Fitting an antibody to DnaJ

A tyrosine on a helix of the target, the molecular chaperone DnaJ from Bacillaceae, is met by both side chains and backbone of our starting antibody Fv. Around it lie helices, short strands and a cysteine-bearing loop. Every structure and outcome here is computed, and none has been measured.

Target: MGICRDCFDGKIYDEHHQQYENLDREIIRLTEVSHFSYEEAFKRAIRLYPAVKNCPECNGTGKIGD

Starting design: VH: QVQLVQSGAEVKKPGESLKISCKGSGYSINDYLIGWVRQKPGKGLEWVGIIYAKVSYKRYSPSFQGLVTFSADKSSSTAYLQWSSLQASDTAIYYCARIDPSTPASHMDVWGQGTTVTVSS VL: QSVLTQPPSASGTPGQRVTISCSGGSSKFGDAYVNWYQQLPATAPKLLIYNDNNRASGVSDRFSGSKSGTSASLAISGLQSVDEADYFCAAADYSISPGLFGGGTKLTVL

A model of the two together, with the target as the first chain:
């Protein structure tokens, strides 16, 4: 059982979501103003603006079988 | 060991479409962001935008919004930059470079060799 | 598209120390990390300095970066003919990710 490599903790960005631009703006702020890495910014931003969908490879679990 | 290998030079006419590629070897392109950078003849570097294929995140520089499209093929570890309708002003060298998503800021640690695109009538 | 301000050229003789400045057009520049790239003739850019003052892997300790207030500097000590290149700074622009490049500085070794 391994970590899914096609997503971040079972989630991928959903550019069609109504909160898409809010999520993007928060990622910009976190990376460029607060100096978070993209990985950390994504984790933090989706808590405020969950413009994400389940990863189709792992169906949202973040894990896959070997 | 880690390399980004870009597709060969292109000579095109205004109005034609084009898709150029950036293939990661020695690593999986899903593990890093890919930045695209333009350099017009005799000029400096300009951001085109970034793609984080792992999570389907894309962000275009305002100057390129609506003019180009980023995509990636995870199975071939390849990123793409695409125009639907080239203009003469698109004549430039286009670089891809990777950005480590685990470190702060957007510094590009490995660069492709560049793809020269010439658009002329 | 805005650019960061760099002198268009710089020069020095072998063994000299040369600095190249980079400044943003906004007070927010002081909060941004600055990266530096070297572009040797007819080659792709190469990362030299990231996050103001960290040398990239394999980069000589003759290269150093610093930032103070609204200005950043790349310093090259013990100047060598192989340092003749274009040098670009880059920094985040809070309204335009992924950031901006400076206009570039052509360094000539005399």
């Amino acid at each position: 059982m391994g970590i899914c490599r096609d997503c971040f903790d079972g989630k991928i960005y959903d550019e069609h979501h109504q909160q898409y631009e809010n999520l993007d703006r928060e990622i910009i702020r976190l990376t460029e103003v607060s100096h978070f890495s993209y990985e950390e910014a994504f984790k933090r931003a989706i808590r405020l603006y969950p413009a994400v969908k389940n990863c189709p490879e792992c169906n949202g679990t973040g894990k896959i079988g070997d | 060991q880690v390399q980004l290998v870009q597709s060969g030079a292109e000579v095109k006419k205004p109005g034609e479409s084009l898709k150029i590629s950036c293939k990661g070897s020695g690593y999986s392109i899903n593990d890093y962001l890919i930045g695209w950078v333009r350099q017009k003849p005799g000029k400096g570097l300009e951001w085109v935008g970034i793609i984080y294929a792992k999570v389907s995140y894309k962000r275009y520089s305002p100057s390129f919004q609506g003019l180009v499209t980023f995509s990636a093929d995870k199975s071939s570890s390849t990123a793409y930059l695409q125009w639907s309708s080239l203009q003469a002003s698109d004549t430039a060298i286009y670089y891809c470079a990777r950005i480590d998503p685990s470190t702060p800021a957007s510094h590009m640690d490995v660069w492709g060799q560049g793809t020269t695109v010439t658009v002329s009538s | 598209q805005s650019v960061l301000t760099q002198p268009p050229s710089a020069s020095g003789t072998p063994g000299q120390r040369v600095t190249i400045s980079c400044s943003g057009g906004s007070s927010k520049f002081g909060d941004a990390y600055v990266n530096w790239y070297q572009q040797l003739p007819a080659t792709a850019p190469k990362l030299l300095i990231y996050n103001d003052n960290n040398r990239a892997s394999g980069v000589s300790d003759r290269f150093s970066g610093s930032k103070s207030g609204t200005s950043a500097s790349l310093a090259i000590s013990g100047l060598q003919s192989v340092d003749e290149a274009d040098y670009f700074c880059a920094a985040a622009d809070y309204s335009i990710s992924p950031g901006l490049f400076g206009g570039g500085t052509k360094l000539t070794v005399l």

Numbering runs sequentially along each chain, without an antibody numbering scheme. Each step mutates the working design, the best so far, and is compared with it.

Q: Is heavy-chain P104N predicted to compromise recognition of the target?

A: No, predicted recognition is about the same. In CDR-H3, proline and asparagine alike only graze the target's His35, Phe36 and Ser37, so the new amide finds no partner. The working design stands.

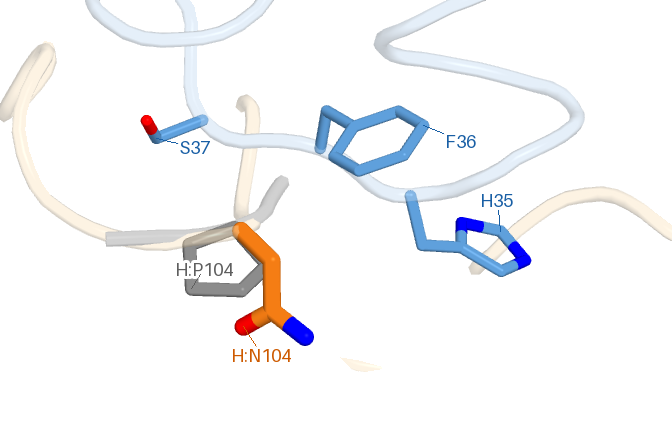
Heavy-chain P104N beside target His35, Phe36 and Ser37, with the old side chain gray, the new one orange and target residues blue. Each close-up shows one of several predicted models, with close polar atoms joined by dashes; the description keeps to bonds found in a majority of the models.

Q: How does heavy-chain V55S with light-chain Y33R alter modelled recognition?

A: It worsens, and the pair is dropped. In CDR-H2, serine keeps valine's backbone hydrogen bond to target Tyr13 and its contact with Phe8, but loses Cys7. In CDR-L1, arginine rests against target His35 as tyrosine did. Thinner hydrophobic packing may be the cost, though either mutation could be responsible.

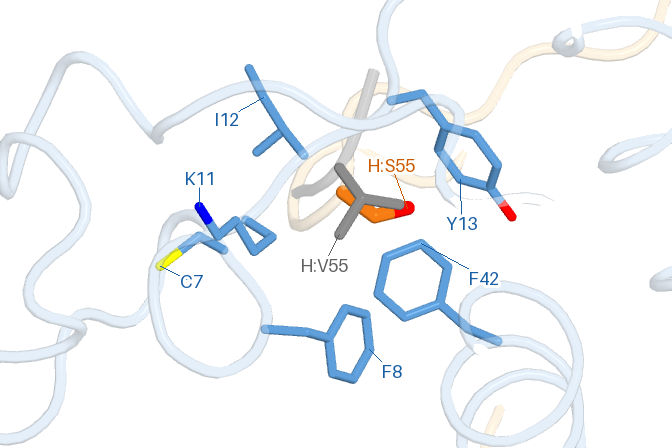
Heavy-chain V55S with target Cys7, Phe8, Ile12 and Tyr13.

Q: Is heavy-chain K54R with light-chain A92S expected to keep, gain or lose binding?

A: It is likely to gain, and both join the working design. The CDR-H2 lysine touched only target Cys7. Arginine lies along Arg5 through Phe8 and hydrogen-bonds to the backbone of Cys4, Arg5 and Cys7, a natural role for a guanidinium group facing a loop's carbonyls. In CDR-L3, serine keeps alanine's contact with target Glu32. Arginine looks the likelier contributor, but is not tested alone.

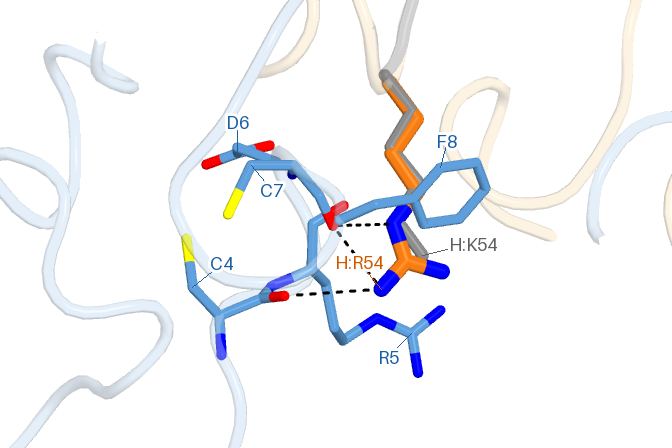
Heavy-chain K54R at the target loop from Cys4 to Phe8.

Q: Would you expect heavy-chain Y57F with light-chain S92D to loosen the binder's hold?

A: Yes, the predicted hold loosens, so neither stays. Phenylalanine in CDR-H2 still meets target Tyr13 and Ile27, but lacks the hydroxyl that bonded to Asp24. The new aspartate puts negative charge against target Glu32, which also loses a hydrogen bond from heavy-chain Ser106. Both changes plausibly suit this acidic helix poorly.

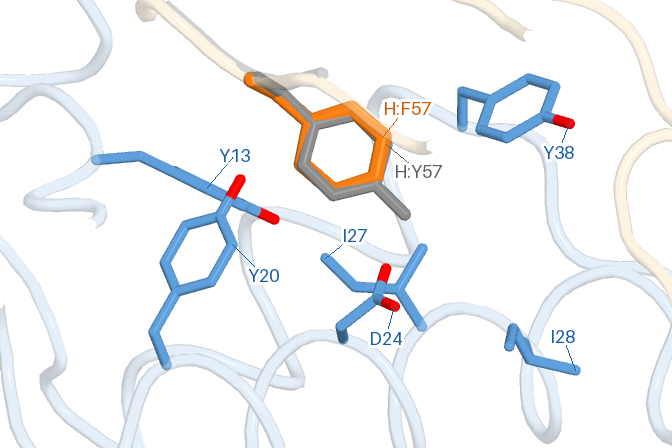
Heavy-chain Y57F near target Tyr13, Asp24 and Ile27.

Q: Will the target be bound less tightly in the model after heavy-chain Y52I/P101K?

A: Yes, far less tightly, and we discard both. CDR-H2 position 52 trades target Phe8 for Tyr38. In CDR-H3, lysine gains a salt bridge to target Glu39 and keeps the backbone bond to Tyr38, but loses proline's bonds to Ser37 and Glu39. Heavy-chain Lys74 also loses its salt bridge to target Asp6. The new charge pair apparently cannot cover these losses.

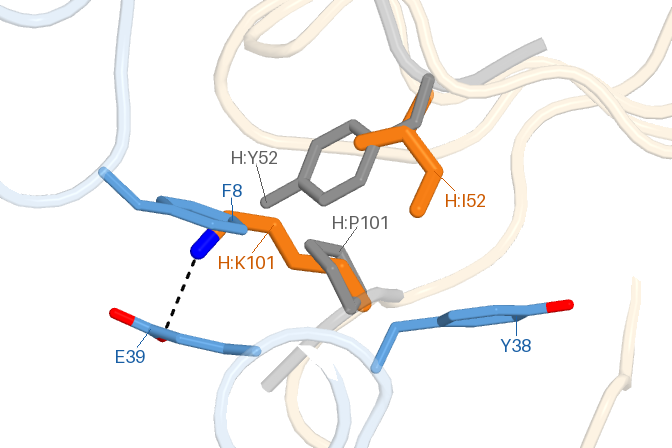
Heavy-chain Y52I/P101K with target Phe8, Tyr38 and Glu39.

Q: Does heavy-chain V55I/R59Y compromise predicted recognition?

A: Yes, it suffers, and the pair is set aside. Isoleucine keeps valine's contacts and also reaches target Ile12 and Phe42. Further along CDR-H2, tyrosine lies against target Asp24 and Ile28 but gives up arginine's hydrogen bond to Tyr38. Losing a positive charge beside the acidic helix may outweigh the extra packing.

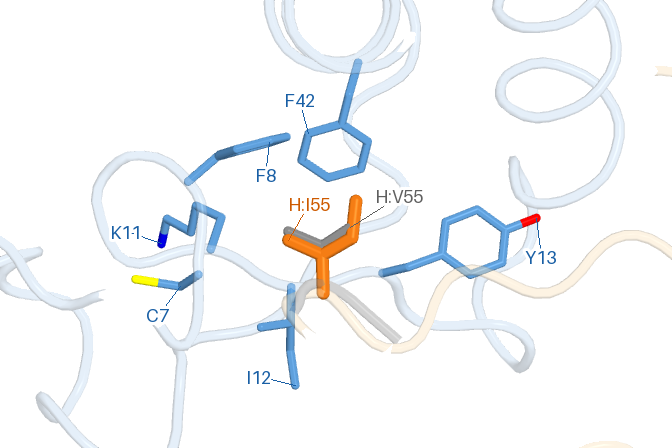
Heavy-chain V55I among target Cys7, Phe8, Ile12, Tyr13 and Phe42.

Q: What does heavy-chain Y52M with light-chain A56P do to modelled recognition?

A: Recognition improves, and both are carried forward. Methionine sits against target Phe8 as tyrosine did, while CDR-L2 position 56 has no lasting target contact before or after. Heavy-chain Val55 now also nestles against target Ile12 and Tyr13, and heavy-chain Pro101 against Tyr38, although its backbone bond to Glu39 goes. Flexible methionine may let its neighbours settle, but the credit is not separable.

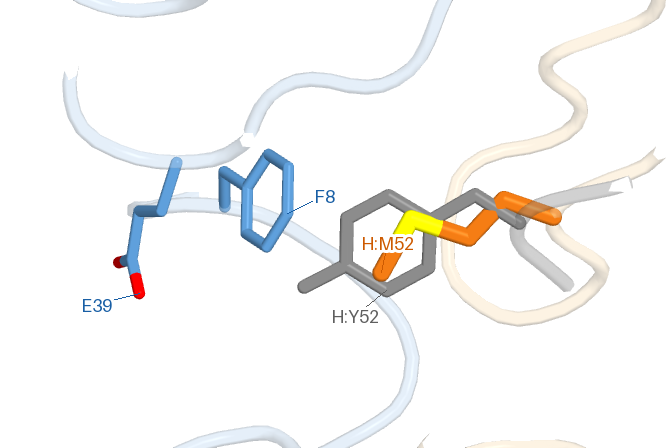
Heavy-chain Y52M with target Phe8 and Glu39.

Q: Should heavy-chain N30D/L33F keep, gain or lose predicted binding?

A: It is likely to lose a great deal, and is dropped. In CDR-H1, asparagine hydrogen-bonded to target Asp6 and the backbone of Arg5. Aspartate swaps these for a salt bridge to Arg5, but cannot donate such bonds and may repel Asp6. Phenylalanine meets target Tyr38 as leucine did, perhaps with too much bulk.

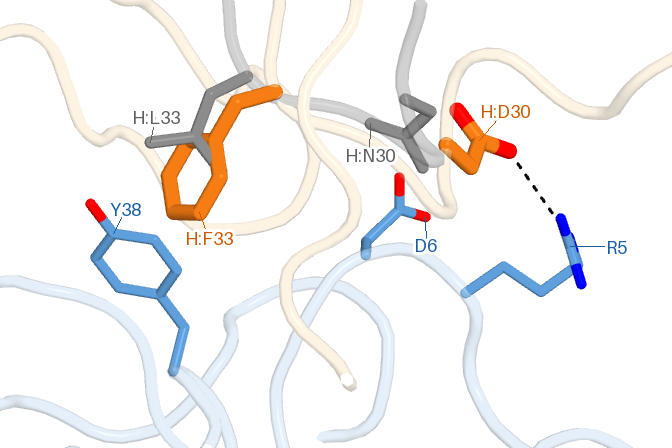
Heavy-chain N30D/L33F near target Arg5, Asp6 and Tyr38.

Q: Would you expect light-chain K28N to loosen the hold?

A: Yes, the computed hold loosens sharply, so lysine stays. Neither residue makes a persistent target contact from this CDR-L1 position. Heavy-chain Pro101 exchanges its packing against target Tyr38 for a backbone bond to Glu39, but the contacts do not explain so large a loss.

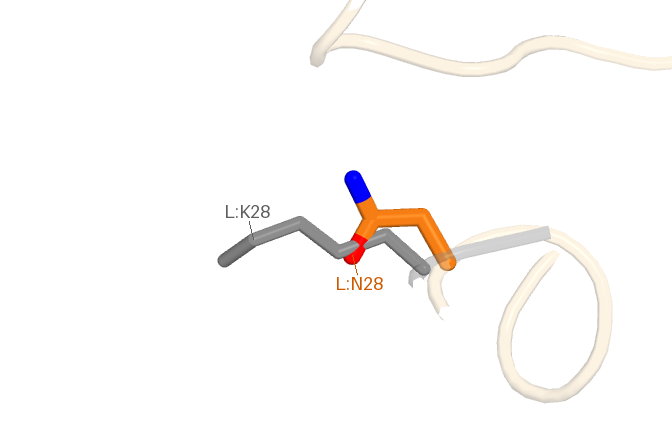
Light-chain K28N, with no target residue close enough to draw.

Q: Is the target predicted to be bound less tightly after heavy-chain L33R/Y57F?

A: Yes, much less, and neither is kept. Arginine still touches target Tyr38, but brings a charge where leucine offered a hydrophobic surface. Phenylalanine again keeps target Tyr13 and forfeits the Asp24 hydrogen bond. Heavy-chain Lys58 also loses its salt bridge to target Glu15. Suspicion of Y57F grows, though it is never isolated.

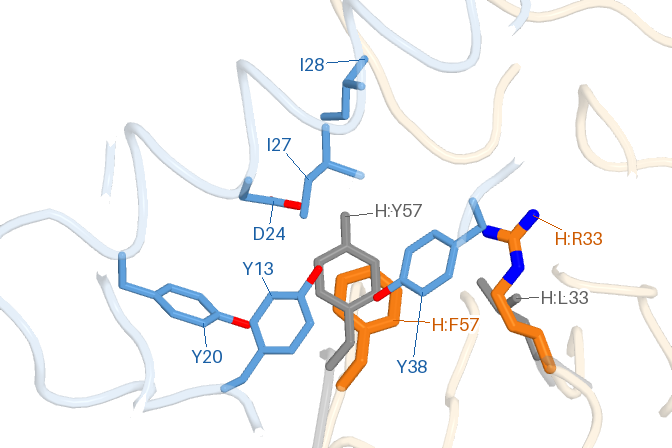
Heavy-chain L33R/Y57F with target Tyr13, Asp24 and Tyr38.

Q: Does heavy-chain P104G compromise recognition in the model?

A: No, recognition improves, and glycine enters the working design. Proline leaned on target His35, whereas glycine merely skims that loop and the adjoining helix. Heavy-chain Tyr57 now reaches target Ile27 and Tyr38, and heavy-chain Lys58 fits against Glu15. Since asparagine made no difference earlier, the gain may come from glycine's small size or backbone freedom letting the rest seat better.

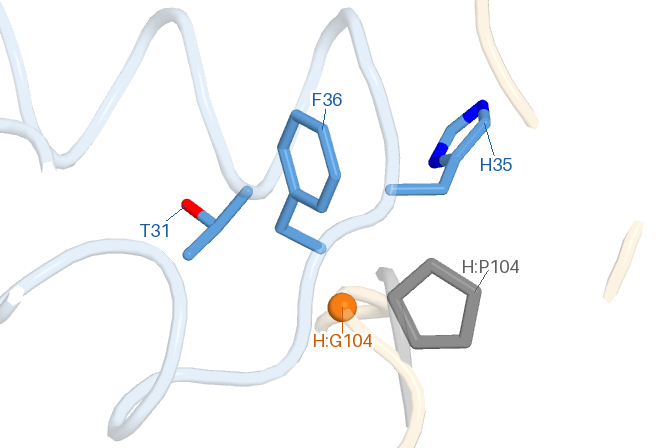
Heavy-chain P104G near target Thr31, His35 and Phe36.

Q: How does heavy-chain S56F/S102P change predicted recognition?

A: It worsens greatly, and both serines stay. Phenylalanine in CDR-H2 only brushes target Ile12 and Tyr13, much like serine, while proline in CDR-H3 loses a faint contact with target Ser37. Heavy-chain Lys58 loses its packing with target Glu15 and its bond to Tyr20. Bulk or stiffness may be displacing the loops.

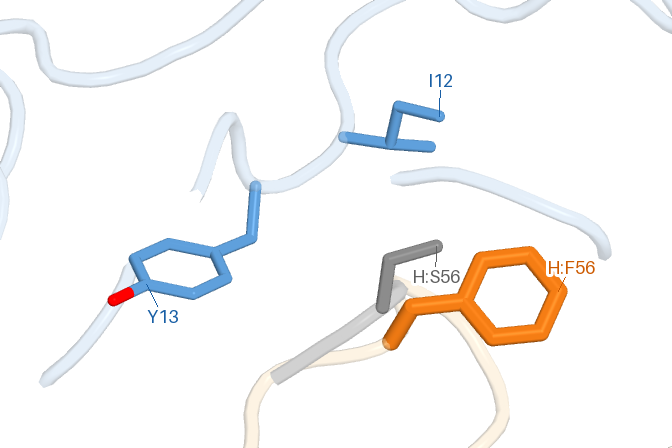
Heavy-chain S56F beside target Ile12 and Tyr13.

Q: Is heavy-chain S102V/G104K expected to keep, gain or lose binding?

A: A large loss is predicted, so we drop it. Both positions go from glancing contact to real packing, valine against target Glu39 and lysine against His35. Yet heavy-chain Tyr57 leaves target Tyr38, and heavy-chain Lys58 loses its Glu15 salt bridge. Filling space under CDR-H3 seems to cost contacts elsewhere.

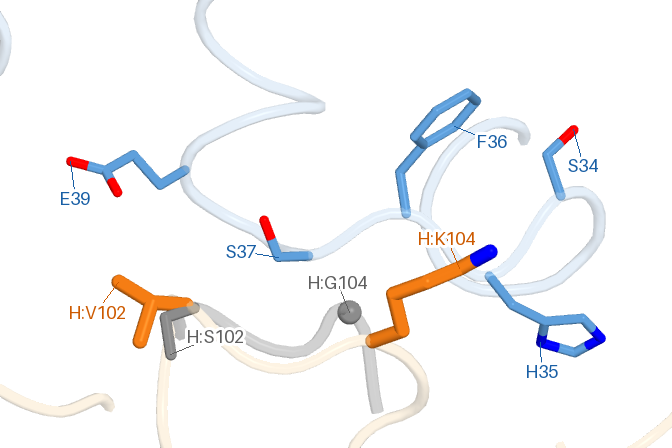
Heavy-chain S102V/G104K near target His35, Ser37 and Glu39, with the old binder laid onto the new pose.

Q: Would you expect heavy-chain S56Q/P101A to loosen the hold?

A: No, the predicted hold is about unchanged, and the working design stands. Glutamine firms up serine's light touch on target Ile12. Alanine preserves proline's packing and backbone bond with target Tyr38, suggesting that the ring is dispensable. Heavy-chain Asn30 loses its bond to target Asp6, perhaps offsetting any gain.

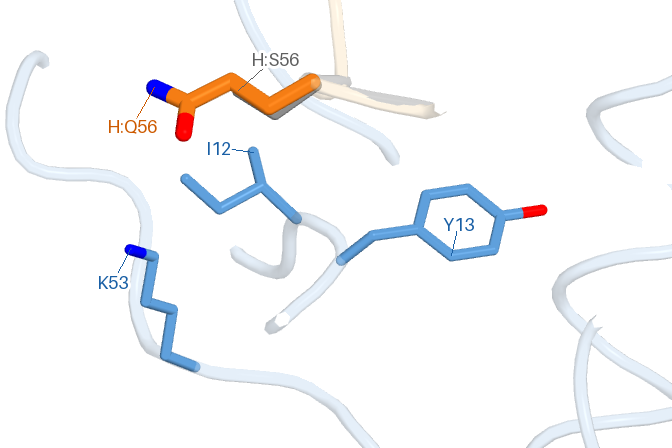
Heavy-chain S56Q with target Ile12, Tyr13 and Lys53.

Q: Will the modelled target be bound less tightly after heavy-chain Y57E/S102L?

A: Yes, far less, and the pair is discarded. Tyrosine touched target Tyr13, Ile27 and Tyr38 and bonded to Asp24, while serine only grazed Ser37. The variant cannot be placed reliably, so its contacts are unknown. Glutamate would remove the ring and could repel Asp24, but leucine may contribute too.

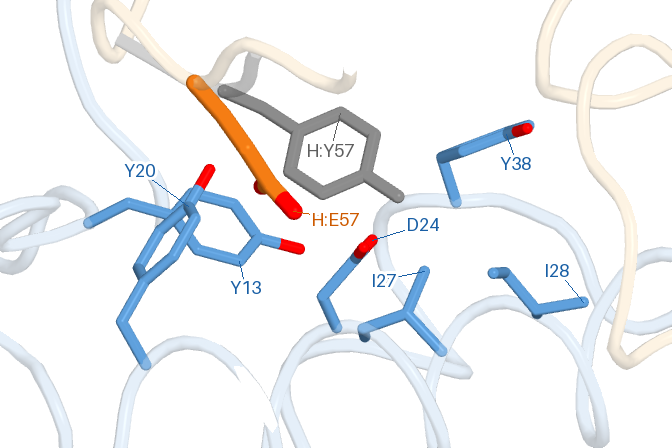
Heavy-chain Y57E near target Tyr13, Asp24, Ile27 and Tyr38, with the variant laid onto the earlier design's pose.

The best design carries heavy-chain Y52M/K54R/P104G and light-chain A56P/A92S. Its predicted binding is far better than the start's, and its interface is modelled with confidence.

Final design: VH: QVQLVQSGAEVKKPGESLKISCKGSGYSINDYLIGWVRQKPGKGLEWVGIIMARVSYKRYSPSFQGLVTFSADKSSSTAYLQWSSLQASDTAIYYCARIDPSTGASHMDVWGQGTTVTVSS VL: QSVLTQPPSASGTPGQRVTISCSGGSSKFGDAYVNWYQQLPATAPKLLIYNDNNRPSGVSDRFSGSKSGTSASLAISGLQSVDEADYFCAASDYSISPGLFGGGTKLTVL

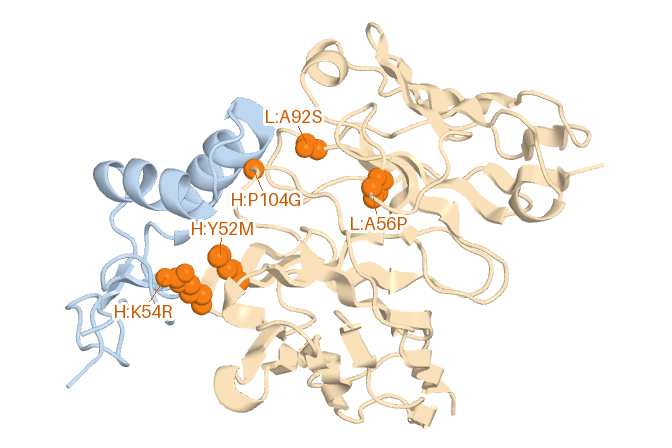
The final complex, with the target pale blue, the binder pale orange and side chains that differ from the start as orange spheres.

So what does this target want? The predictions favor an interface built around CDR-H2. Heavy-chain Arg54 bonds to the backbone of the target's cysteine loop, hydrophobic Met52 and Val55 cover target Phe8, and heavy-chain Tyr57 offers a ring to target Tyr13 and a hydroxyl to Asp24. The target's acids suit positive or hydrogen-donating partners: heavy-chain Asn30 and Lys74 for Asp6, Lys58 for Glu15, Arg59 for Asp24 and Glu32, and light-chain Ser92 for Glu32.

At target Tyr38, the predictions favor compact hydrophobic residues, leucine at heavy-chain 33 and proline or alanine at 101, with the backbone bond intact. They also favor glycine at heavy-chain 104, serine at 102 and, for unclear reasons, lysine at light-chain 28. They argue against placing acids beside the target's acids, removing the heavy-chain Tyr57 hydroxyl or crowding CDR-H3, though these warnings rest on paired mutations.